# Shaping a nanobody against a bacterial zinc ribbon protein

A helical tyrosine marks the binding site on this target, a putative zinc ribbon domain-containing protein from bacteria. It shares the site with an acidic glutamate and aspartate pair and a hydrophobic patch. The binder is a nanobody (VHH) of 126 residues.

Target sequence: MKTCIACGMPMKAAEDFPGGDQSKDYCVYCAREDGTMQSYPEKLEGMTEFLVRTQGLDHGAAHETAVRLMSKLPAWKDMRTNA

Starting nanobody: QVQLVETGGGLVQPGGSLRLSCTASGFDIEEYRMRWVRQAPGKGLEWLSGILQFSGRKTYADSVKGRFTISRDNAKNTLYLQMNSLQPDDTAVYFCAADQGNFYEYFTGEPPEEYWGQGTQVTVSS

The two are predicted to dock like this:
């Protein structure tokens, strides 16, 4: 079972992949409409909004949580070394 | 009660168009990933298109890109599939489905809820 490099969720079926393309290592939620992977700022904004809507966090807390979660994922973990 | 009801199926000639509707009750479609899936005679389920919860970003399988357009109307709690340039091999039962997405399971540890309609028959024949 593949796990999204950008958000960590499991990708179980074709609809979890961008355009159903199961060769991708990122999920449909982390893709743009054209199928390319979102940038760090794009994904951070999306993750922040997701946490606000689903977990009841205020925006500041959601943003801080999203940064922490993303810092551990393969797509983003090198961001620290690029200070 | 949760219910998804598809309408708009029928018989159409090759090259024709149909618009399918899927009206939801018991939940708000904006909060769910909405999908169209079809099953041709003697075949398995084929995912066609989806709209992601909240953002409304649309996704399409390669087999239907350029011919099918998914949309939703949150005020009417209704999902649509506009199908153009239909051919005989588009003949199938078309289902709408809703789920909370794998994000729900990732954050909550609980399997996501999934809802399906009864399906509507689309037949493309001369």
């Amino acid at each position: 079972m593949k796990t999204c490099i950008a958000c960590g969720m499991p990708m179980k079926a074709a609809e979890d992949f961008p355009g159903g393309d199961q060769s991708k290592d990122y999920c449909v939620y982390c893709a743009r409409e054209d199928g390319t992977m979102q940038s760090y700022p794009e994904k951070l904004e999306g993750m922040t909004e997701f946490l606000v809507r689903t977990q009841g966090l205020d925006h500041g807390a959601a943003h801080e949580t999203a940064v922490r979660l993303m810092s551990k994922l393969p797509a983003w973990k090198d961001m620290r070394t690029n200070a | 009660q949760v219910q998804l009801v598809e309408t708009g199926g029928g018989l159409v000639q090759p090259g024709g168009s149909l618009r399918l509707s899927c009206t939801a009750s018991g939940f708000d479609i904006e909060e769910y990933r909405m999908r169209w899936v079809r099953q041709a005679p003697g075949k398995g389920l084929e995912w066609l298109s989806g709209i992601l919860q909240f953002s409304g970003r649309k996704t399409y399988a390669d087999s239907v890109k350029g011919r099918f357009t998914i949309s939703r109307d949150n005020a009417k709690n209704t999902l649509y599939l506009q199908m153009n340039s239909l051919q005989p091999d588009d003949t199938a039962v078309y289902f709408c489905a809703a789920d909370q997405g794998n994000f729900y399971e990732y954050f909550t540890g609980e399997p996501p809820e999934e809802y399906w309609g009864q399906g509507t028959q689309v037949t493309v024949s001369s």

All structures and outcomes here are computed predictions about the interface, not measurements. Numbering runs sequentially along each chain, not by an antibody scheme, and residues belong to the binder unless marked as the target's. Each mutant is made from, and compared with, the current lead, which at first is the starting nanobody.

## CDR3 and its flanks

E110R and E113K reverse the charges of two CDR3 glutamates that have no lasting contact with the target. The predicted affinity of this mutant exceeds that of the starting design, and it becomes the current lead.

Neither new side chain engages the target, although N102 now rests against target K12. Extra positive charge may suit the acidic part of the site at a distance, but the contacts do not establish a cause.

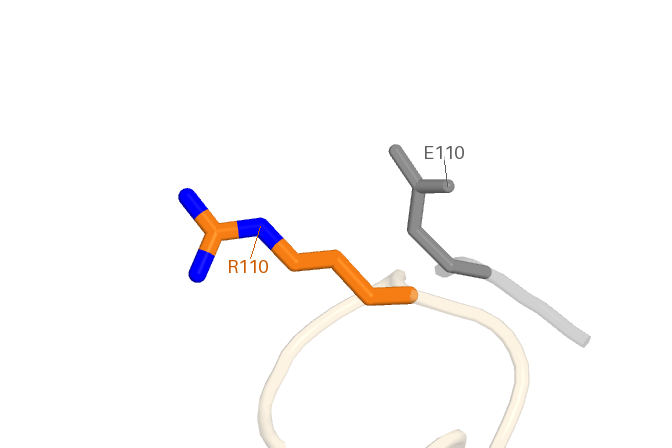
E110R, with the old side chain gray and the new one orange; target residues, blue in the close-ups, are too distant to be drawn here. Throughout, dashed lines are the polar contacts of just the one model drawn; the description keeps to bonds found in a majority of the models.

G101K adds a side chain where glycine only grazes target Y29, while Y104L replaces a ring lying against target F50 and T54. Swapping in both is expected to leave the nanobody about as good a binder, so the current lead stays.

K101 forms a salt bridge with target D16, contacts target M9, and hydrogen-bonds to the target's P10 backbone and, through its own backbone, to Y29. N102 gives up target M9, P10 and K12 and meets target F50, so gains and losses may cancel.

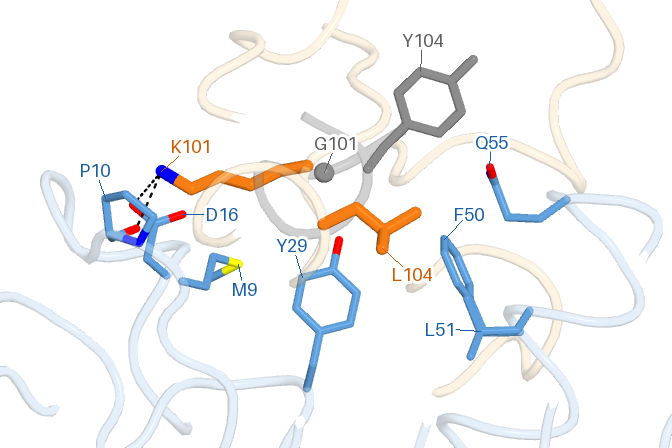
G101K and Y104L with target M9, P10, D16, Y29, F50 and Q55.

Q100L, N102S, F103W and Y104F rewrite much of the loop. In the current lead, Q100 brushes target Y29, N102 hydrogen-bonds to target P10 and D16, F103 nestles among target C7, M9, M47 and F50, and Y104 meets target F50 and T54. This mutant shows far poorer predicted binding.

No reliable bound arrangement emerges. Serine may be too short or tryptophan too bulky, but the four effects cannot be separated.

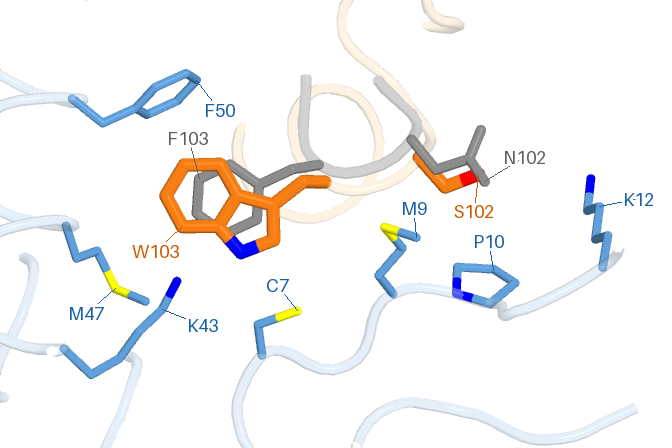
F103W and N102S with target C7, M9, P10, K12, M47 and F50.

F107V shrinks a side chain that touches target M47 and L69. With this mutation, modelled binding suffers.

The valine contacts target L51 and Q55 instead, and F54 picks up target T54. In this version of the loop, valine seems too short to hold the hydrophobic contacts that the ring makes.

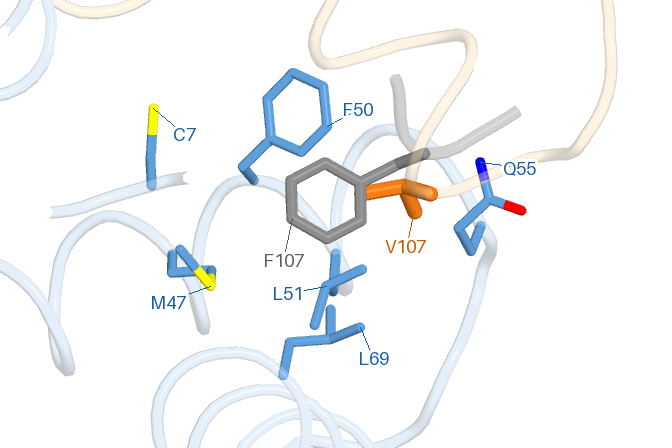
F107V with target M47, L51, Q55 and L69.

Q100T is now paired with F107V, altering both the glutamine that skims target Y29 and the ring on target M47 and L69. Relative to the current lead, predicted binding deteriorates sharply.

T100 has no stable partner, and V107 meets target F50, L51 and L69. E30 gains a salt bridge to target R53, but R33, W47 and T59 lose contacts with target E15, G19 and V28, respectively. Since F107V alone costs less, Q100T appears harmful in this setting, perhaps by shifting how the nanobody sits.

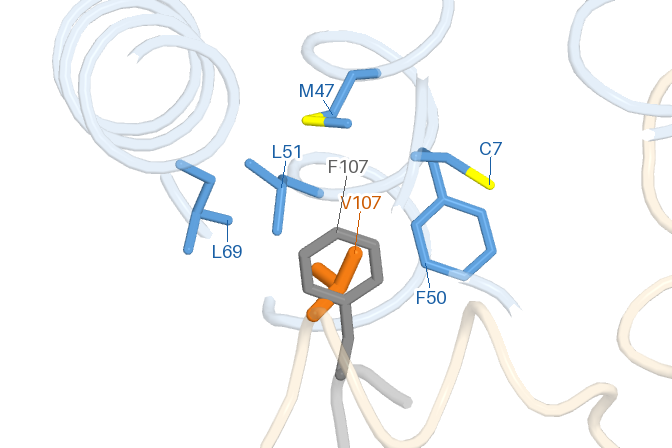
F107V with target C7, M47, F50, L51 and L69.

N102T changes an asparagine that lies against the target's M9, P10 and K12 and hydrogen-bonds to its P10 backbone and D16. The computed affinity trails that of the current lead.

Threonine keeps target P10 and K12 but loses target M9 and D16, and the salt bridge from E105 to target K12 disappears. The branched side chain probably cannot reach the aspartate, which nothing else in this CDR3 engages.

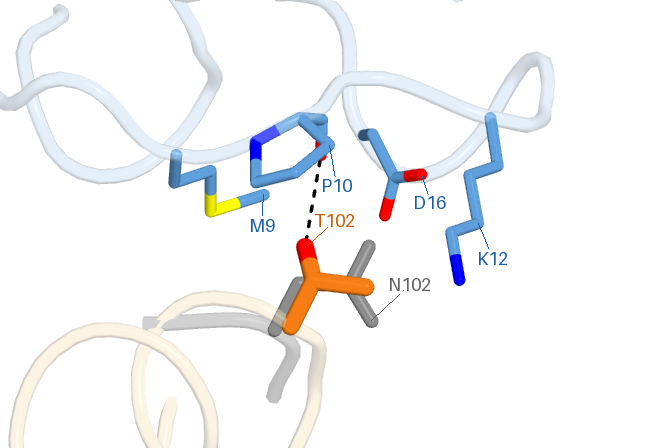
N102T with target M9, P10, K12 and D16.

Y104L, on its own, removes the ring from target F50 and T54. The swap is predicted to leave the nanobody a weaker binder.

Leucine retains only target F50, so reduced packing is a likely cause. Because G101K with Y104L comes out about even, the comparison suggests that the lysine supplies a benefit that offsets this cost.

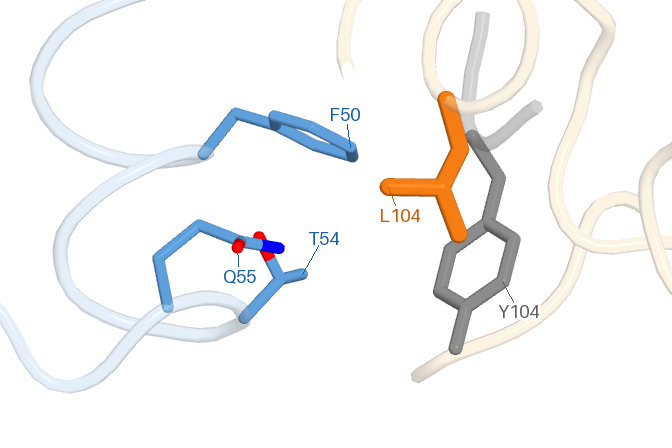
Y104L with target F50, T54 and Q55.

## CDR1, CDR2 and the acidic patch

R33L replaces a CDR1 arginine that forms a salt bridge with target D16 and a hydrogen bond to the backbone of target E15. The mutant shows much poorer modelled binding.

It cannot be placed on the target with confidence. Leucine offers neither a charge nor a side-chain hydrogen-bond donor, which probably deprives the acidic patch of an important partner.

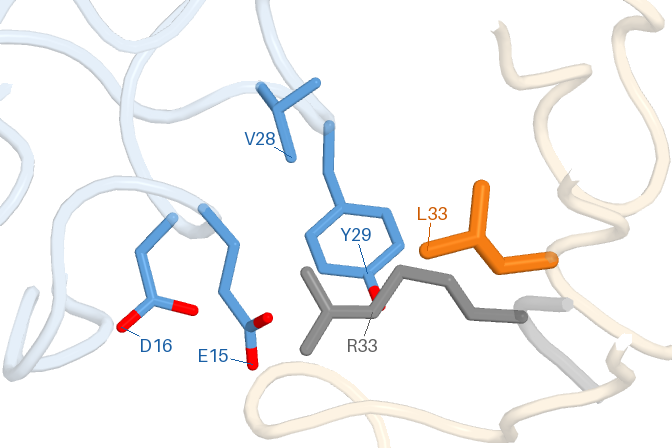
R33L with target E15, D16, V28 and Y29.

R35I, L52F, R57K and Y104W come together. R35 pairs with target E15, L52 covers target V28 and Y29, R57 hydrogen-bonds to the target backbone at V28 and A31, and Y104 touches target F50 and T54. With these mutations, predicted binding suffers badly.

The complex is too uncertain to reveal new contacts. A lost salt bridge and crowding by larger rings are both plausible, though no single mutation can be blamed.

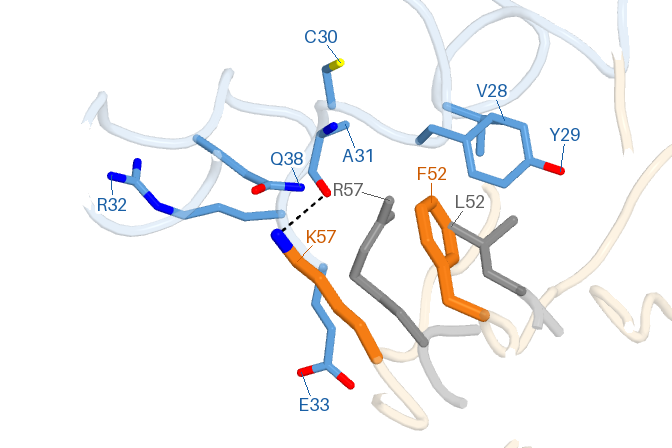
R57K and L52F with target V28, Y29, A31 and E33.

## Position 101 and the surrounding loops

The next mutant combines D28T, G101K, N102T and Y104L. D28 has no regular target partner, G101 grazes target Y29, N102 bonds to target P10 and D16, and Y104 lies on target F50 and T54. Relative to the current lead, computed binding improves, and all four mutations are carried forward.

K101 takes over target M9, the P10 backbone and D16, the last through a salt bridge, while its own backbone bonds to target Y29. T102, L104 and F54 all meet target F50, and T28 stays out of contact.

N102T and Y104L are each unfavorable alone, so context matters. Once lysine serves the aspartate, position 102 is plausibly free for packing, which suits threonine's methyl group. A contribution from D28T cannot be excluded.

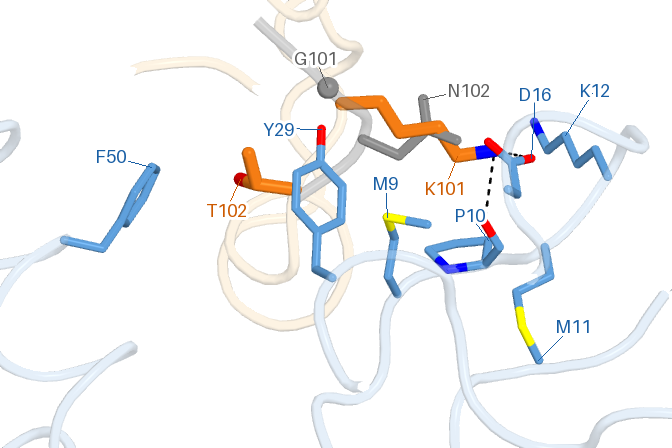
N102T and G101K with target M9, P10, K12, D16, Y29 and F50.

F54D, T59M, K101W and F103Y span CDR2 and CDR3. F54 contacts target F50, R53 and T54, T59 touches target V28, K101 pairs with target D16, and F103 sits among target C7, M47, F50, L51 and L69. The predicted affinity falls far below that of the current lead.

M59 keeps target V28, W101 spreads over target C7 to P10, and Y103 hydrogen-bonds to target K43. However, D54 disengages, the lysine's salt bridge is gone, and framework W47 leaves target A14, G19 and G20. The new contacts apparently cannot repay these losses.

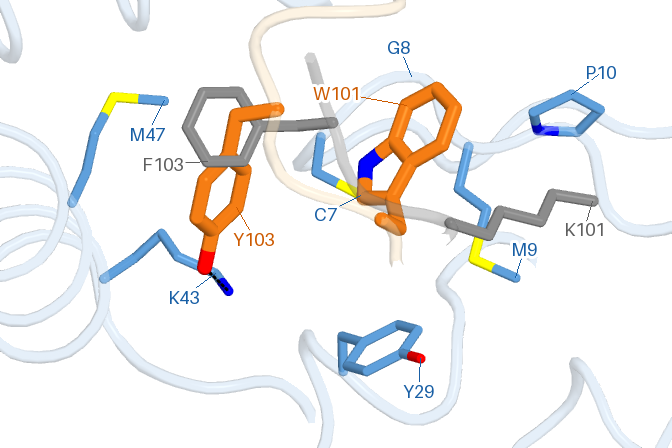
K101W and F103Y with target C7, G8, M9, P10, Y29, K43 and M47.

R33M and F54D replace the arginine at target E15 and D16 and the ring on target F50, R53 and T54. Swapping in this pair is expected to make the nanobody a far weaker binder.

No dependable complex results. Methionine, like leucine earlier, lacks the charge that position 33 seems to need, though an aspartate near hydrophobic target F50 may also contribute.

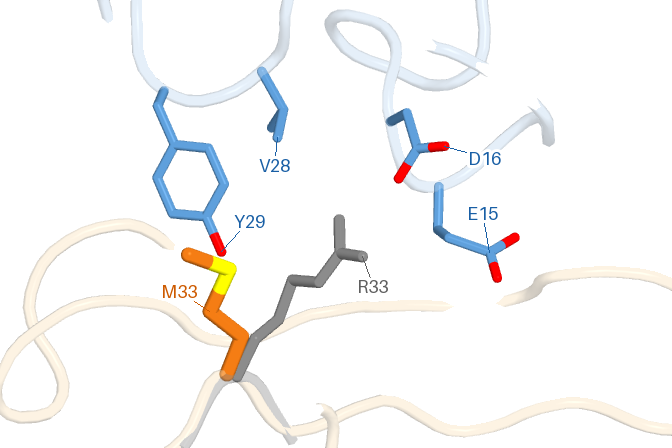
R33M, laid onto the earlier design's pose, with target E15, D16, V28 and Y29.

K101L changes only the lysine that engages target M9, P10, D16 and Y29. This mutant shows far poorer binding in the prediction.

Its position on the target is unresolved. Leucine is hydrophobic like the lysine's stem but lacks the ammonium tip, so the salt bridge and the hydrogen bond to target P10 are probably what matter, especially with N102 no longer present.

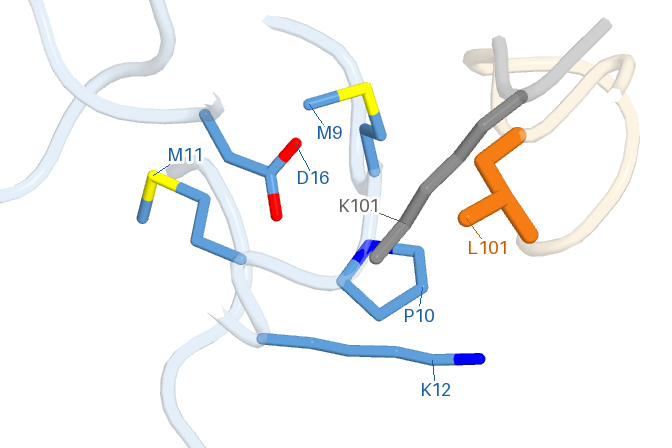
K101L with target M9, P10, M11, K12 and D16.

Q53D, F54Y, K101W and T102Y alter, in order, a hydrogen-bond partner of target Y29, the ring on target F50, R53 and T54, the partner of target D16, and a neighbor of target F50. Here modelled binding suffers greatly.

D53 and Y102 preserve their predecessors' contacts, while Y54 hydrogen-bonds to target R53 but leaves target F50 and T54. W101 again covers target C7 to P10 without engaging target D16, and W47 again loses packing. This recurring pattern casts suspicion on the tryptophan without isolating it.

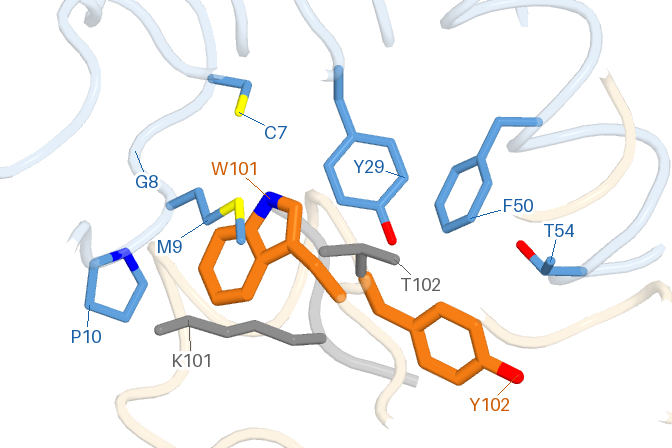
K101W and T102Y with target C7, G8, M9, P10, Y29 and F50.

## Hydrophobic contacts of CDR3 and CDR2

F107V returns in a lead where the phenylalanine touches only target L69. Relative to the current lead, predicted binding is essentially unchanged, and F107 is retained.

Valine keeps the same contact. Earlier, this mutation gave up target M47 and L69, so the smaller side chain may be tolerated now because the ring has less to do.

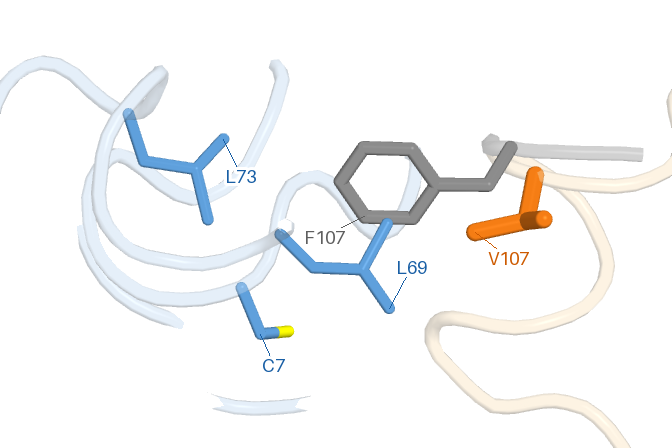
F107V with target C7, L69 and L73.

L52V shortens the CDR2 leucine that rests on target V28 and Y29. The computed affinity lags far behind that of the current lead.

No trustworthy binding geometry is found. Although the mutation looks conservative, valine branches closer to the backbone and probably cannot fill the space against these target side chains.

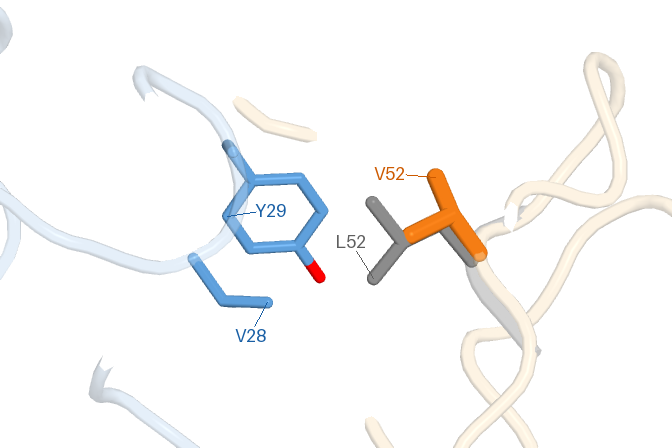
L52V, laid onto the earlier design's pose, with target V28 and Y29.

## Polar positions in the loops

Q100T, now alone, replaces a glutamine with no persistent target contact in this lead. The swap is predicted to leave the nanobody a stronger binder, and the mutant becomes the current lead.

Threonine makes no persistent contact either, so the contacts do not explain the gain. It may influence the shape of CDR3, helping the loop that carries K101 while hindering the earlier loop that carried G101 and V107.

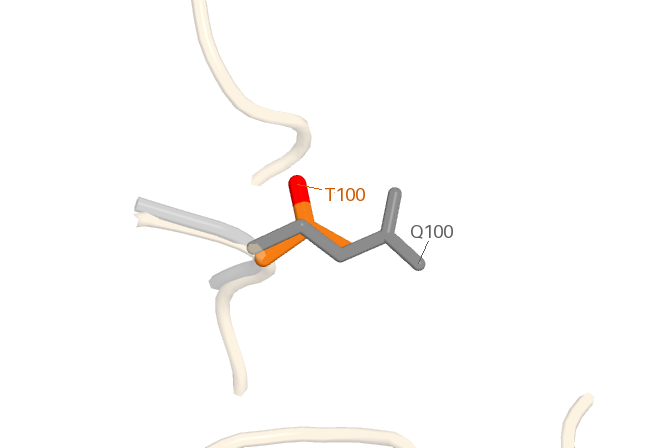
Q100T, with no target residue near enough to be drawn.

Q53H, K101G, T102S and E105R affect the hydrogen bond from Q53 to target Y29, the salt bridge from K101 to target D16, the contact of T102 with target F50, and the salt bridge from E105 to target K12. The mutant shows much poorer predicted binding.

Its contacts cannot be assigned reliably. Glycine removes the charge facing target D16, and arginine may repel target K12, but the individual costs are unknown.

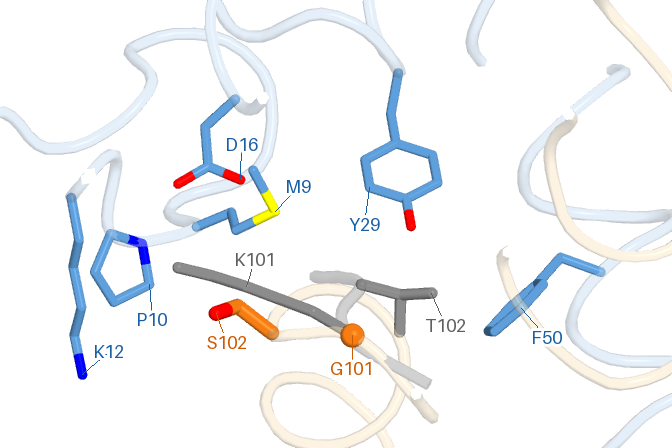
K101G and T102S with target M9, P10, K12, D16, Y29 and F50.

## The whole interface

The best design overall carries D28T, Q100T, G101K, N102T, Y104L, E110R and E113K. It is predicted to bind far better than the starting nanobody, and its interface is modelled with confidence.

Final nanobody: QVQLVETGGGLVQPGGSLRLSCTASGFTIEEYRMRWVRQAPGKGLEWLSGILQFSGRKTYADSVKGRFTISRDNAKNTLYLQMNSLQPDDTAVYFCAADTKTFLEYFTGRPPKEYWGQGTQVTVSS

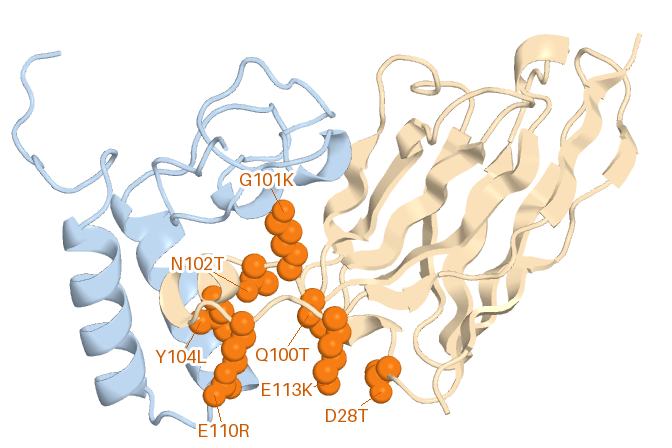
The final complex, with the target pale blue, the binder pale orange and the side chains that differ from the start as orange spheres.

The predictions favor long, positively charged side chains facing target E15 and D16. R33 and K101 have the clearest support, and R35 adds a salt bridge. Without K101, asparagine at 102 serves target D16; with it, threonine fits against target F50. Nearby, acidic E105 complements target K12.

Around target V28 and Y29, the favored arrangement has leucine at 52, accompanied by hydrogen bonds from Q53 and R57. The hydrophobic patch around target F50 takes F54, F103 and L104, although the two phenylalanines are changed only alongside other residues, and leucine at 104 is supported only in combination. Position 107 accepts phenylalanine or valine once the loop is remodelled. Away from direct contact, T100 in that loop and the R110 and K113 pair are also favored.

The predictions argue against hydrophobic replacements for R33 or K101, against shortening L52, and against combinations that trade salt bridges for bulky rings. They also caution against judging a CDR3 mutation apart from its neighbors, since the same change can fare differently when the loop around it changes.